User: The target is the HalOD1 output domain-containing protein from Salinigranum: MNTTGTAHVRQDDTVLVTRSFTDEQPSKSILHAFAELDVDLFGTEELLADVVDPDALDELLRTADGRIRASMVLWDHPVVVTSDVVRVFDPATDGE

The starting nanobody is: QVQLVETGGGLVQPGGSLKLSCAASGSGFFFYLMGWYRQAPGKQRELVATMFVDKPKYSEDSVKGRFTISRDNAKNTVYLQMNSLKPEDTAVYYCNAKTIYRSGYNYWGQGTQVTVSS

Backbone model:
């Protein structure tokens, strides 16, 4: 039962993009992952910074030595990001 | 202060070609979203083509087959190559540049007129 409105990515969710990266900030890699999707963001008023401080995200993942992953909902998509991979999943329709 | 300057508009016969340019000046920002809109007299401004990072998208298939958006990141410039122009393409073409990362900057150019007429 999903009893909180948290942005969780279930393991059976469909992944739309997997982007591996090196020498790139995780916050920037999120943008590059979304650029590979067929999604129209020109109408959006939501910023990455509205969801998570990009500098804080980058610093957290940089220092985690691969042991932390961040989950969020950004531009209507669940996102999971680590220090070297971003995954973007099908839009979250559950738990509305 | 950021300024977007469109160039390359003009009068052209049907079937002709034009290349629009939009240079963003005075910015330390990388604009992850740049694009072209157009507005014909008496109509709403409509999206034509966008560049999200390095991925182009087009408003409809007929534009995609005739128009090509590209960008030169070193010059902070986006282009719209318009081929096989039709009278229906007559409009003022506006450049838009947006940040969607840290800050919500959203800039528009003053527009450049494209007129397709015999």
């Amino acid at each position: 039962m999903n009893t909180t409105g948290t942005a969780h990515v279930r393991q059976d969710d469909t992944v739309l993009v997997t982007r591996s990266f090196t020498d790139e900030q995780p916050s920037k890699s999120i943008l590059h992952a979304f650029a590979e999707l067929d999604v129209d963001l020109f109408g959006t008023e939501e910023l990455l910074a509205d969801v998570v401080d990009p500098d804080a995200l980058d610093e957290l993942l940089r220092t985690a030595d691969g042991r932390i992953r961040a989950s969020m909902v950004l531009w209507d998509h669940p996102v999971v990001v680590t220090s070297d991979v971003v995954r973007v999943f099908d839009p979250a329709t559950d738990g509305e | 202060q950021v300024q977007l300057v469109e160039t390359g508009g003009g009068l052209v016969q049907p079937g002709g070609s034009l290349k629009l340019s939009c240079a963003a000046s005075g910015s330390g920002f990388f604009f992850y979203l740049m694009g072209w809109y157009r507005q014909a007299p008496g109509k709403q401004r409509e999206l034509v083509a966008t560049m999200f990072v390095d991925k182009p998208k087009y408003s409809e298939d007929s534009v995609k087959g005739r128009f090509t958006i590209s960008r030169d990141n070193a010059k902070n410039t986006v282009y719209l190559q318009m081929n096989s122009l039709k009278p229906e393409d007559t409009a003022v073409y506006y450049c838009n540049a947006k940040t969607i990362y840290r800050s919500g900057y959203n800039y528009w150019g003053q527009g450049t007129q494209v007129t397709v007429s015999s």

Where do they meet?

Advisor: Numbering each chain sequentially, CDR1 lies against target K28, L31, L41 and F42. CDR2 covers the helix around target A35, while CDR3 pairs with the backbone of target L48 and A49 and reaches D55. These structures are computed, and every verdict on binding comes from a predicted score, with nothing measured.

User: What do T50E and F52Y do in the nanobody's CDR2?

Advisor: The pair scores below the start. E50 still meets target F42, while Y52 gains F42 and loses F34. A charge and a hydroxyl may be unwelcome on this greasy patch.

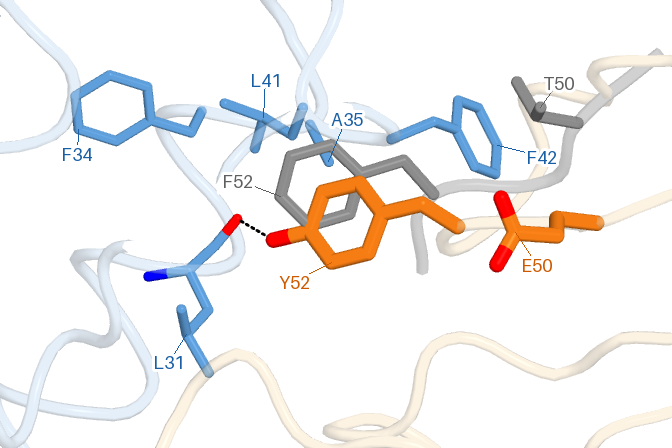
F52Y and T50E near target A35, L41 and F42, with old side chains gray, new ones orange and target residues blue. These views use one predicted model apiece and draw its polar contacts as dashes; the text goes by what most predictions agree on, which may be fewer bonds.

User: What about L33F, M51H and R102Y?

Advisor: This round also lands below the start. F33 keeps target L41 and F42, and H51 loses a marginal contact. In CDR3, Y102 trades a salt bridge with target D55 for a hydrogen bond and touches P54. No single cause stands out.

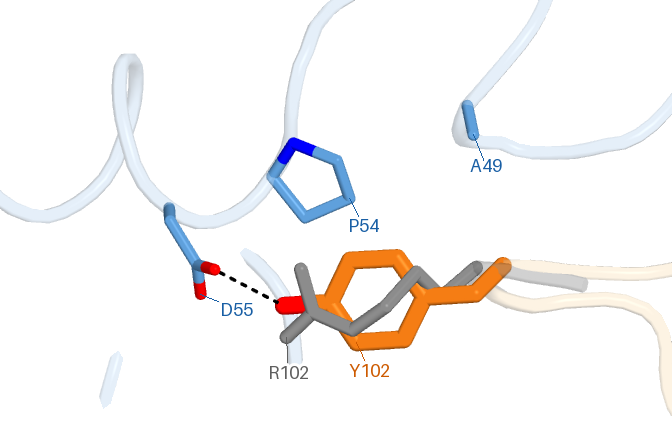
R102Y beside target P54 and D55.

User: And R102Y with F52L and I100L?

Advisor: These score above the start, and all three carry forward. L52 touches target L31 and A35, giving up F34 and L41. L100 picks up L41 while keeping W75 and its backbone bond to L48, and Y102 again engages P54 and D55. In CDR1, F30 and F31 take over target K28 from Y32. The leucines may fit the hydrophobic surface better, though neither is tested alone.

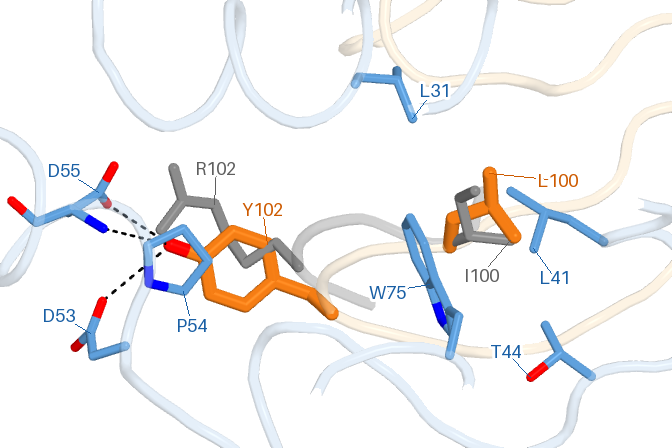
I100L and R102Y with target L41, P54, D55 and W75.

User: Next, L100M and Y102H?

Advisor: They fall far below the best design so far. M100 loses target L41, and H102 keeps P54 but drops the bond to D55, perhaps because histidine is shorter. Binder F30 and F31 also release target K28.

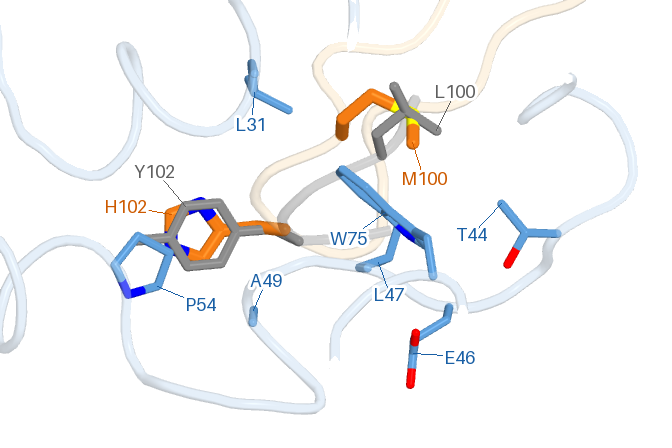
L100M and Y102H near target L31, P54 and W75.

User: How do L52I, K98R and Y101F fare?

Advisor: Far below the best design so far. I52 swaps target L31 for L41, and R98 moves a backbone hydrogen bond from T44 to L41. F101 loses W75 and, lacking a hydroxyl, the bond to S27. With CDR1 shifting too, the cause is unresolved.

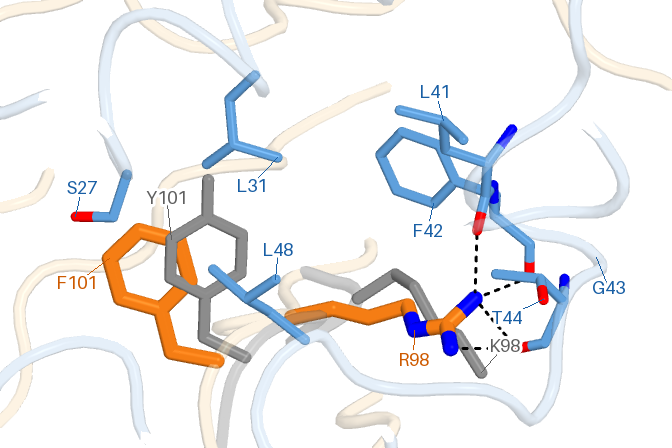
Y101F and K98R with target S27, L41, F42 and T44.

User: What happens with Y101R, Y102N and S103R?

Advisor: The result is below the best design so far. R101 forms a salt bridge with target D55 but abandons L31, L48 and W75. N102 loses P54 and D55, and R103 only grazes target L47. The new charge pair probably cannot repay the lost hydrophobic contact.

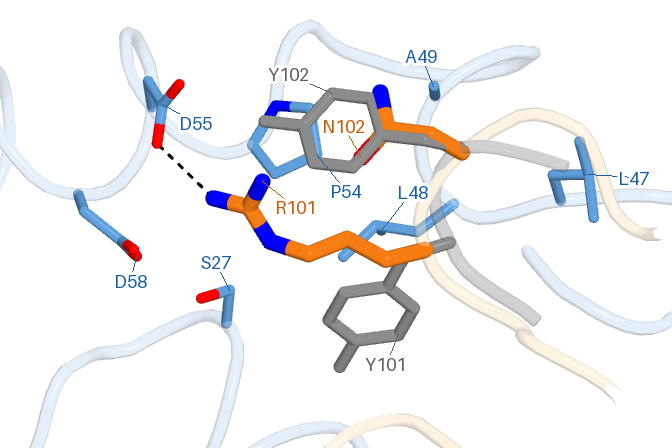
Y101R and Y102N near target L48, P54 and D55.

User: And F31H, L33I and L100Y?

Advisor: That variant scores far below the best design so far, with no reliable placement on the target. The original residues cover target K28, L31, L41, F42 and W75. Tyrosine might crowd position 100, but there are no dependable contacts to check.

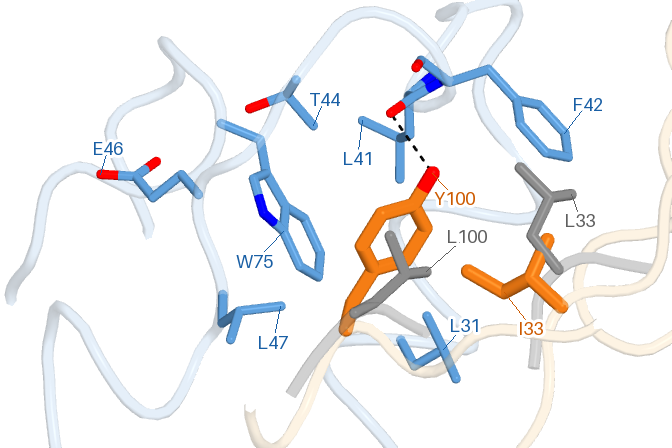
L100Y and L33I with target L41, F42 and W75.

User: How about L100M with S103Y?

Advisor: It comes in below the best design so far. M100 keeps target L41 and W75 and adds L31, while Y103 reaches L47 and hydrogen-bonds to D50. These gains don't explain the drop, although binder F31 does lose target L31, and binder L33 loses L41.

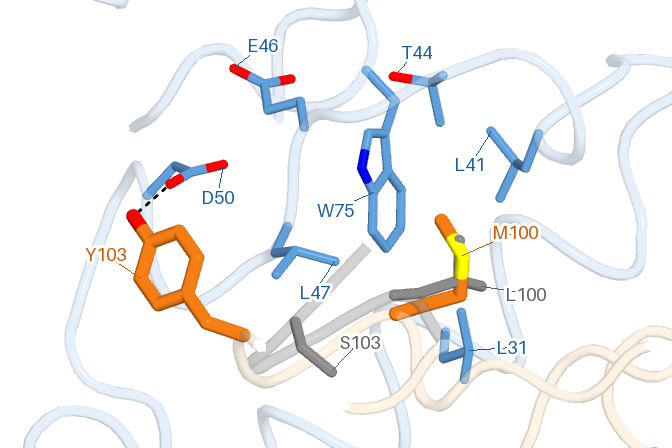
L100M and S103Y near target L31, L47, D50 and W75.

User: What do F30G and F31I do in CDR1?

Advisor: They put the design below the best so far. The two rings cover target K28, L31 and H32, and neither replacement holds a lasting contact. Broad side chains seem useful against this helix.

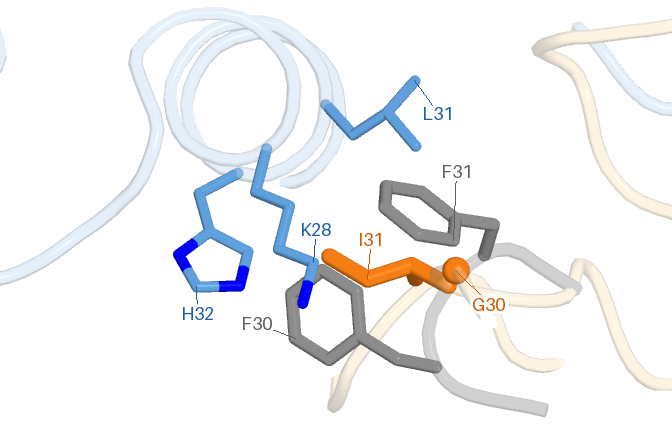
F30G and F31I opposite target K28, L31 and H32.

User: And L52I with Y102F?

Advisor: The combination ranks below the best design so far. I52 adds target L41 and F42, while F102 rests against P54 and D55 without a hydrogen bond. Binder F30 and F31 leave target K28, which may matter as much as either local change.

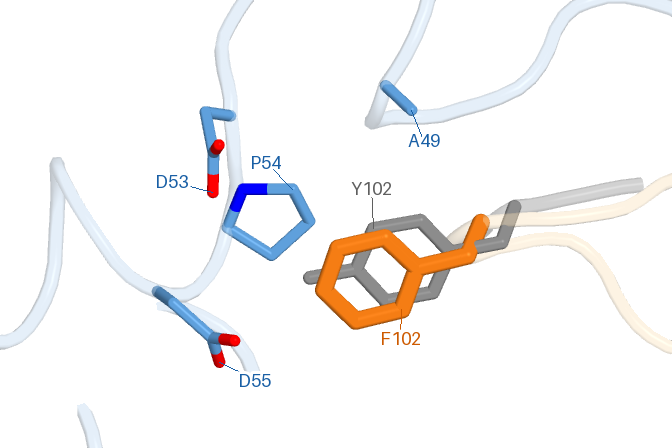
Y102F beside target P54 and D55.

User: What about V53G, K57R and Y102R?

Advisor: Together they score far below the best design so far. G53 gives up target L31 and H32 and hardly reaches A35. R57 trades backbone bonds to L37 and V39 for D38, and R102 pairs with D55 but leaves P54. Two salt bridges apparently don't make up for the lost packing.

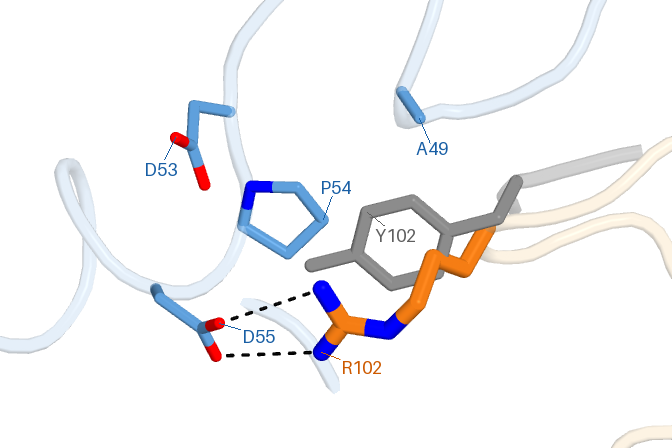
Y102R near target P54 and D55.

User: How do Y101V and Y102F do?

Advisor: They score above the best design so far, and both are kept. V101 retains target L31, L48, P54 and the backbone bond to A49, but releases S27 and W75. F102 loses the hydrogen bond to D55. Meanwhile binder F31 reaches target S27, and L100 reaches L31. The smaller valine may let its neighbours settle closer, but the round doesn't separate the two substitutions.

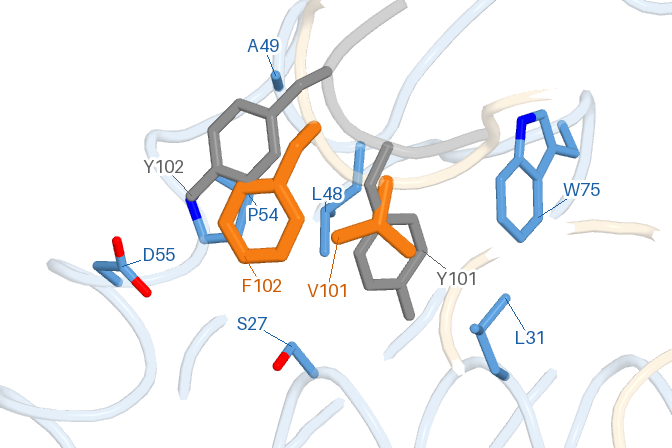
Y101V and Y102F with target L31, L48, P54 and D55.

User: From there, F30P, L33Y and T99Q?

Advisor: The design drops far below the best so far. P30 loses target K28, L31 and H32, and neighbouring F31 lets go of the helix too. Y33 keeps target F42, and Q99 loses only a faint contact. Disruption of CDR1 is a plausible cause.

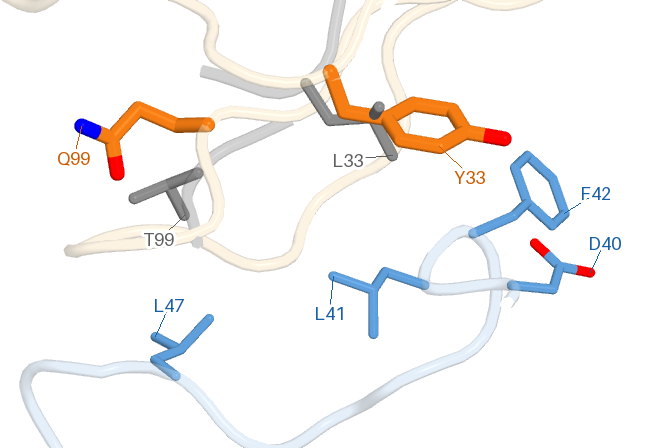
L33Y and T99Q near target L41, F42 and L47.

User: And L52E, V53L and K98S?

Advisor: They score far below the best design so far, and the model finds no convincing complex. E52 would bring a charge to the nonpolar patch at target A35, L53 adds bulk by the helix, and S98 is probably too short to replace lysine's bond to T44. Any could contribute.

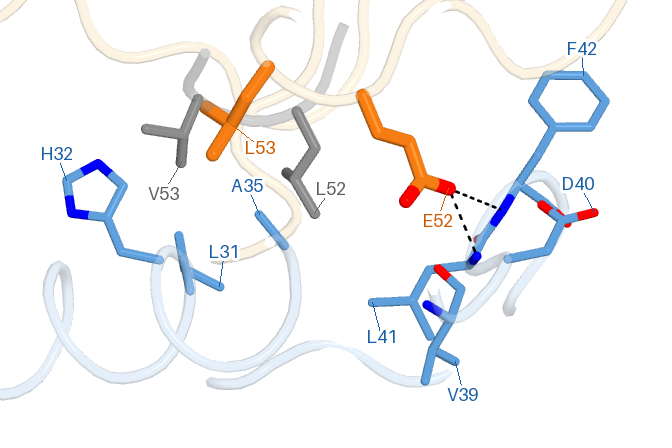
L52E and V53L with target L31, H32 and A35.

User: What of L52S and S103T?

Advisor: This pair ends far below the best design so far, without a trustworthy binding arrangement. S103 only brushes target L47 and A49, so losing the hydrophobic leucine against A35 is the likelier cause, though that is an inference.

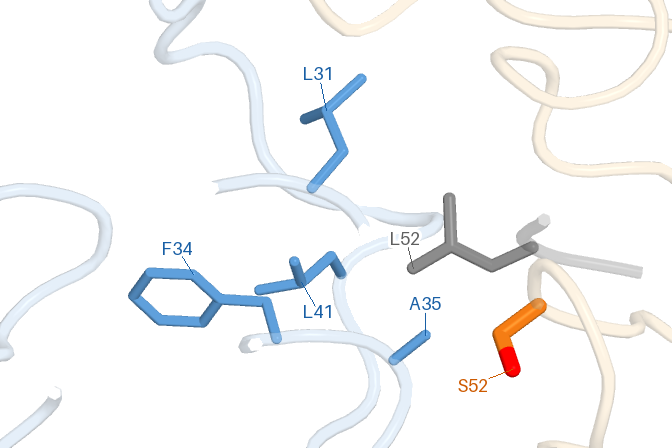
L52S near target L31, A35 and L41.

User: How about V53T, K57G and L100W?

Advisor: The score is far below the best design so far, and the docking is uncertain. T53 adds polarity by target L31, G57 removes the side chain bonded to the backbone of L37 and V39, and W100 may be too large between L31, L41 and W75.

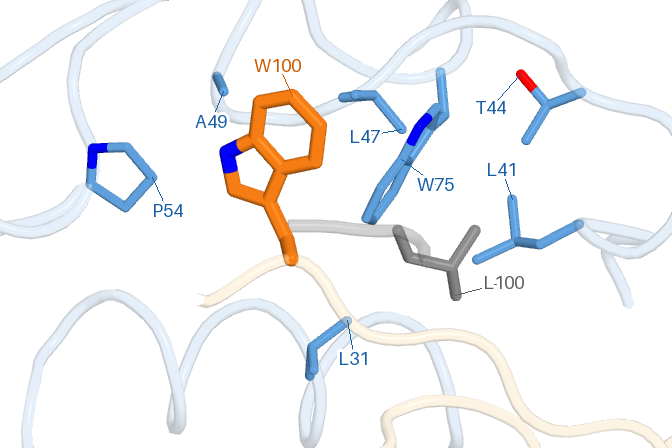
L100W, overlaid on the earlier design's pose, among target L31, L41 and W75.

User: And F102Y, S103R and N106D?

Advisor: This set scores above the best design so far and carries forward whole. Y102 restores the hydrogen bond to target D55 while keeping P54. R103 lies along target L47, bonds to the backbone of A49 and forms a salt bridge with D50. D106 has no persistent contact. Polar bonds added to intact packing probably help, since S103R makes no such bridge in the earlier variant with R101 and N102.

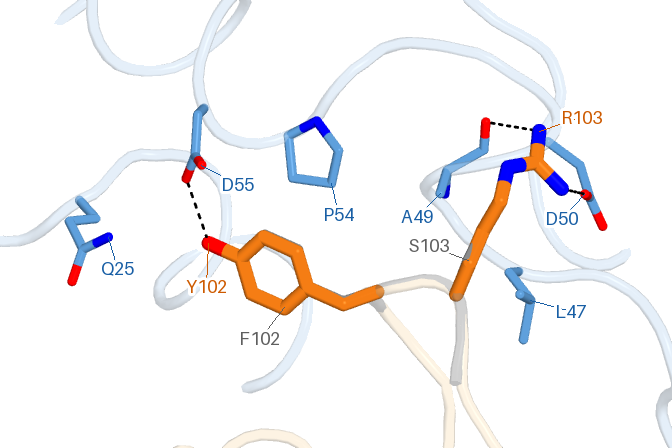
F102Y and S103R with target L47, A49, D50 and D55.

User: What do F30Y, V53S and Y102D do?

Advisor: They leave the design far below the best so far. Y30 keeps only target H32, and S53 exchanges its packing against L31, H32 and A35 for one hydrogen bond to H32. D102 nearly loses P54 and may be repelled by target D55.

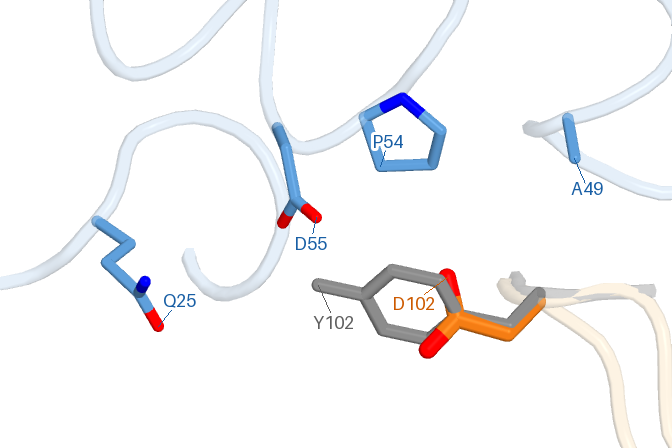
Y102D near target P54 and D55.

User: Which design comes out best overall?

Advisor: The one carrying F52L, I100L, Y101V, R102Y, S103R and N106D. It scores far above the start, with a confidently predicted interface.

Its sequence is: QVQLVETGGGLVQPGGSLKLSCAASGSGFFFYLMGWYRQAPGKQRELVATMLVDKPKYSEDSVKGRFTISRDNAKNTVYLQMNSLKPEDTAVYYCNAKTLVYRGYDYWGQGTQVTVSS

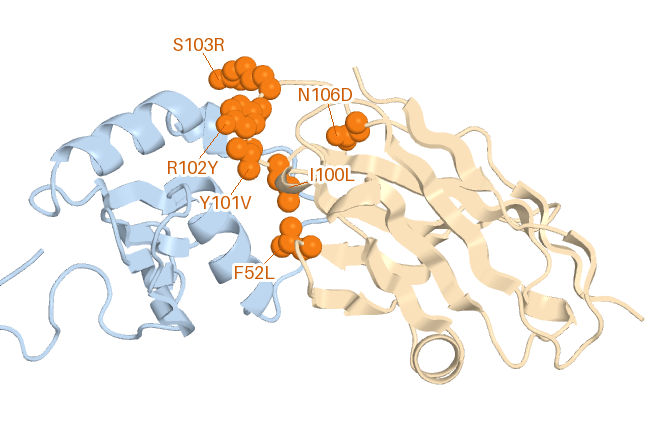
The final complex, target pale blue and binder pale orange, with side chains that differ from the start as orange spheres.

User: What does this target want from a binder?

Advisor: The predictions favor a hydrophobic centre with polar bonds around it, though substitutions come in groups, so individual preferences are inferred. Binder F30 and F31 lay aromatic rings along the target helix from S27 to H32, L52 and V53 cover target A35, and L33 meets target L41 and F42. In CDR3, L100 fits among target L31, L41 and W75, and a compact V101 touches L31, L48 and P54. Both also pair with the target's backbone, at L48 and A49.

Around that centre, binder K57 and K98 bond to the target's backbone. An aromatic residue at 102 covers target P54, with tyrosine also bonding to D55, and R103 pairs with target D50.

The predictions argue against removing the CDR1 rings, placing polar residues at 52 or 53, putting large aromatics at 100 or an acid at 102, and giving up hydrophobic contact to gain a salt bridge.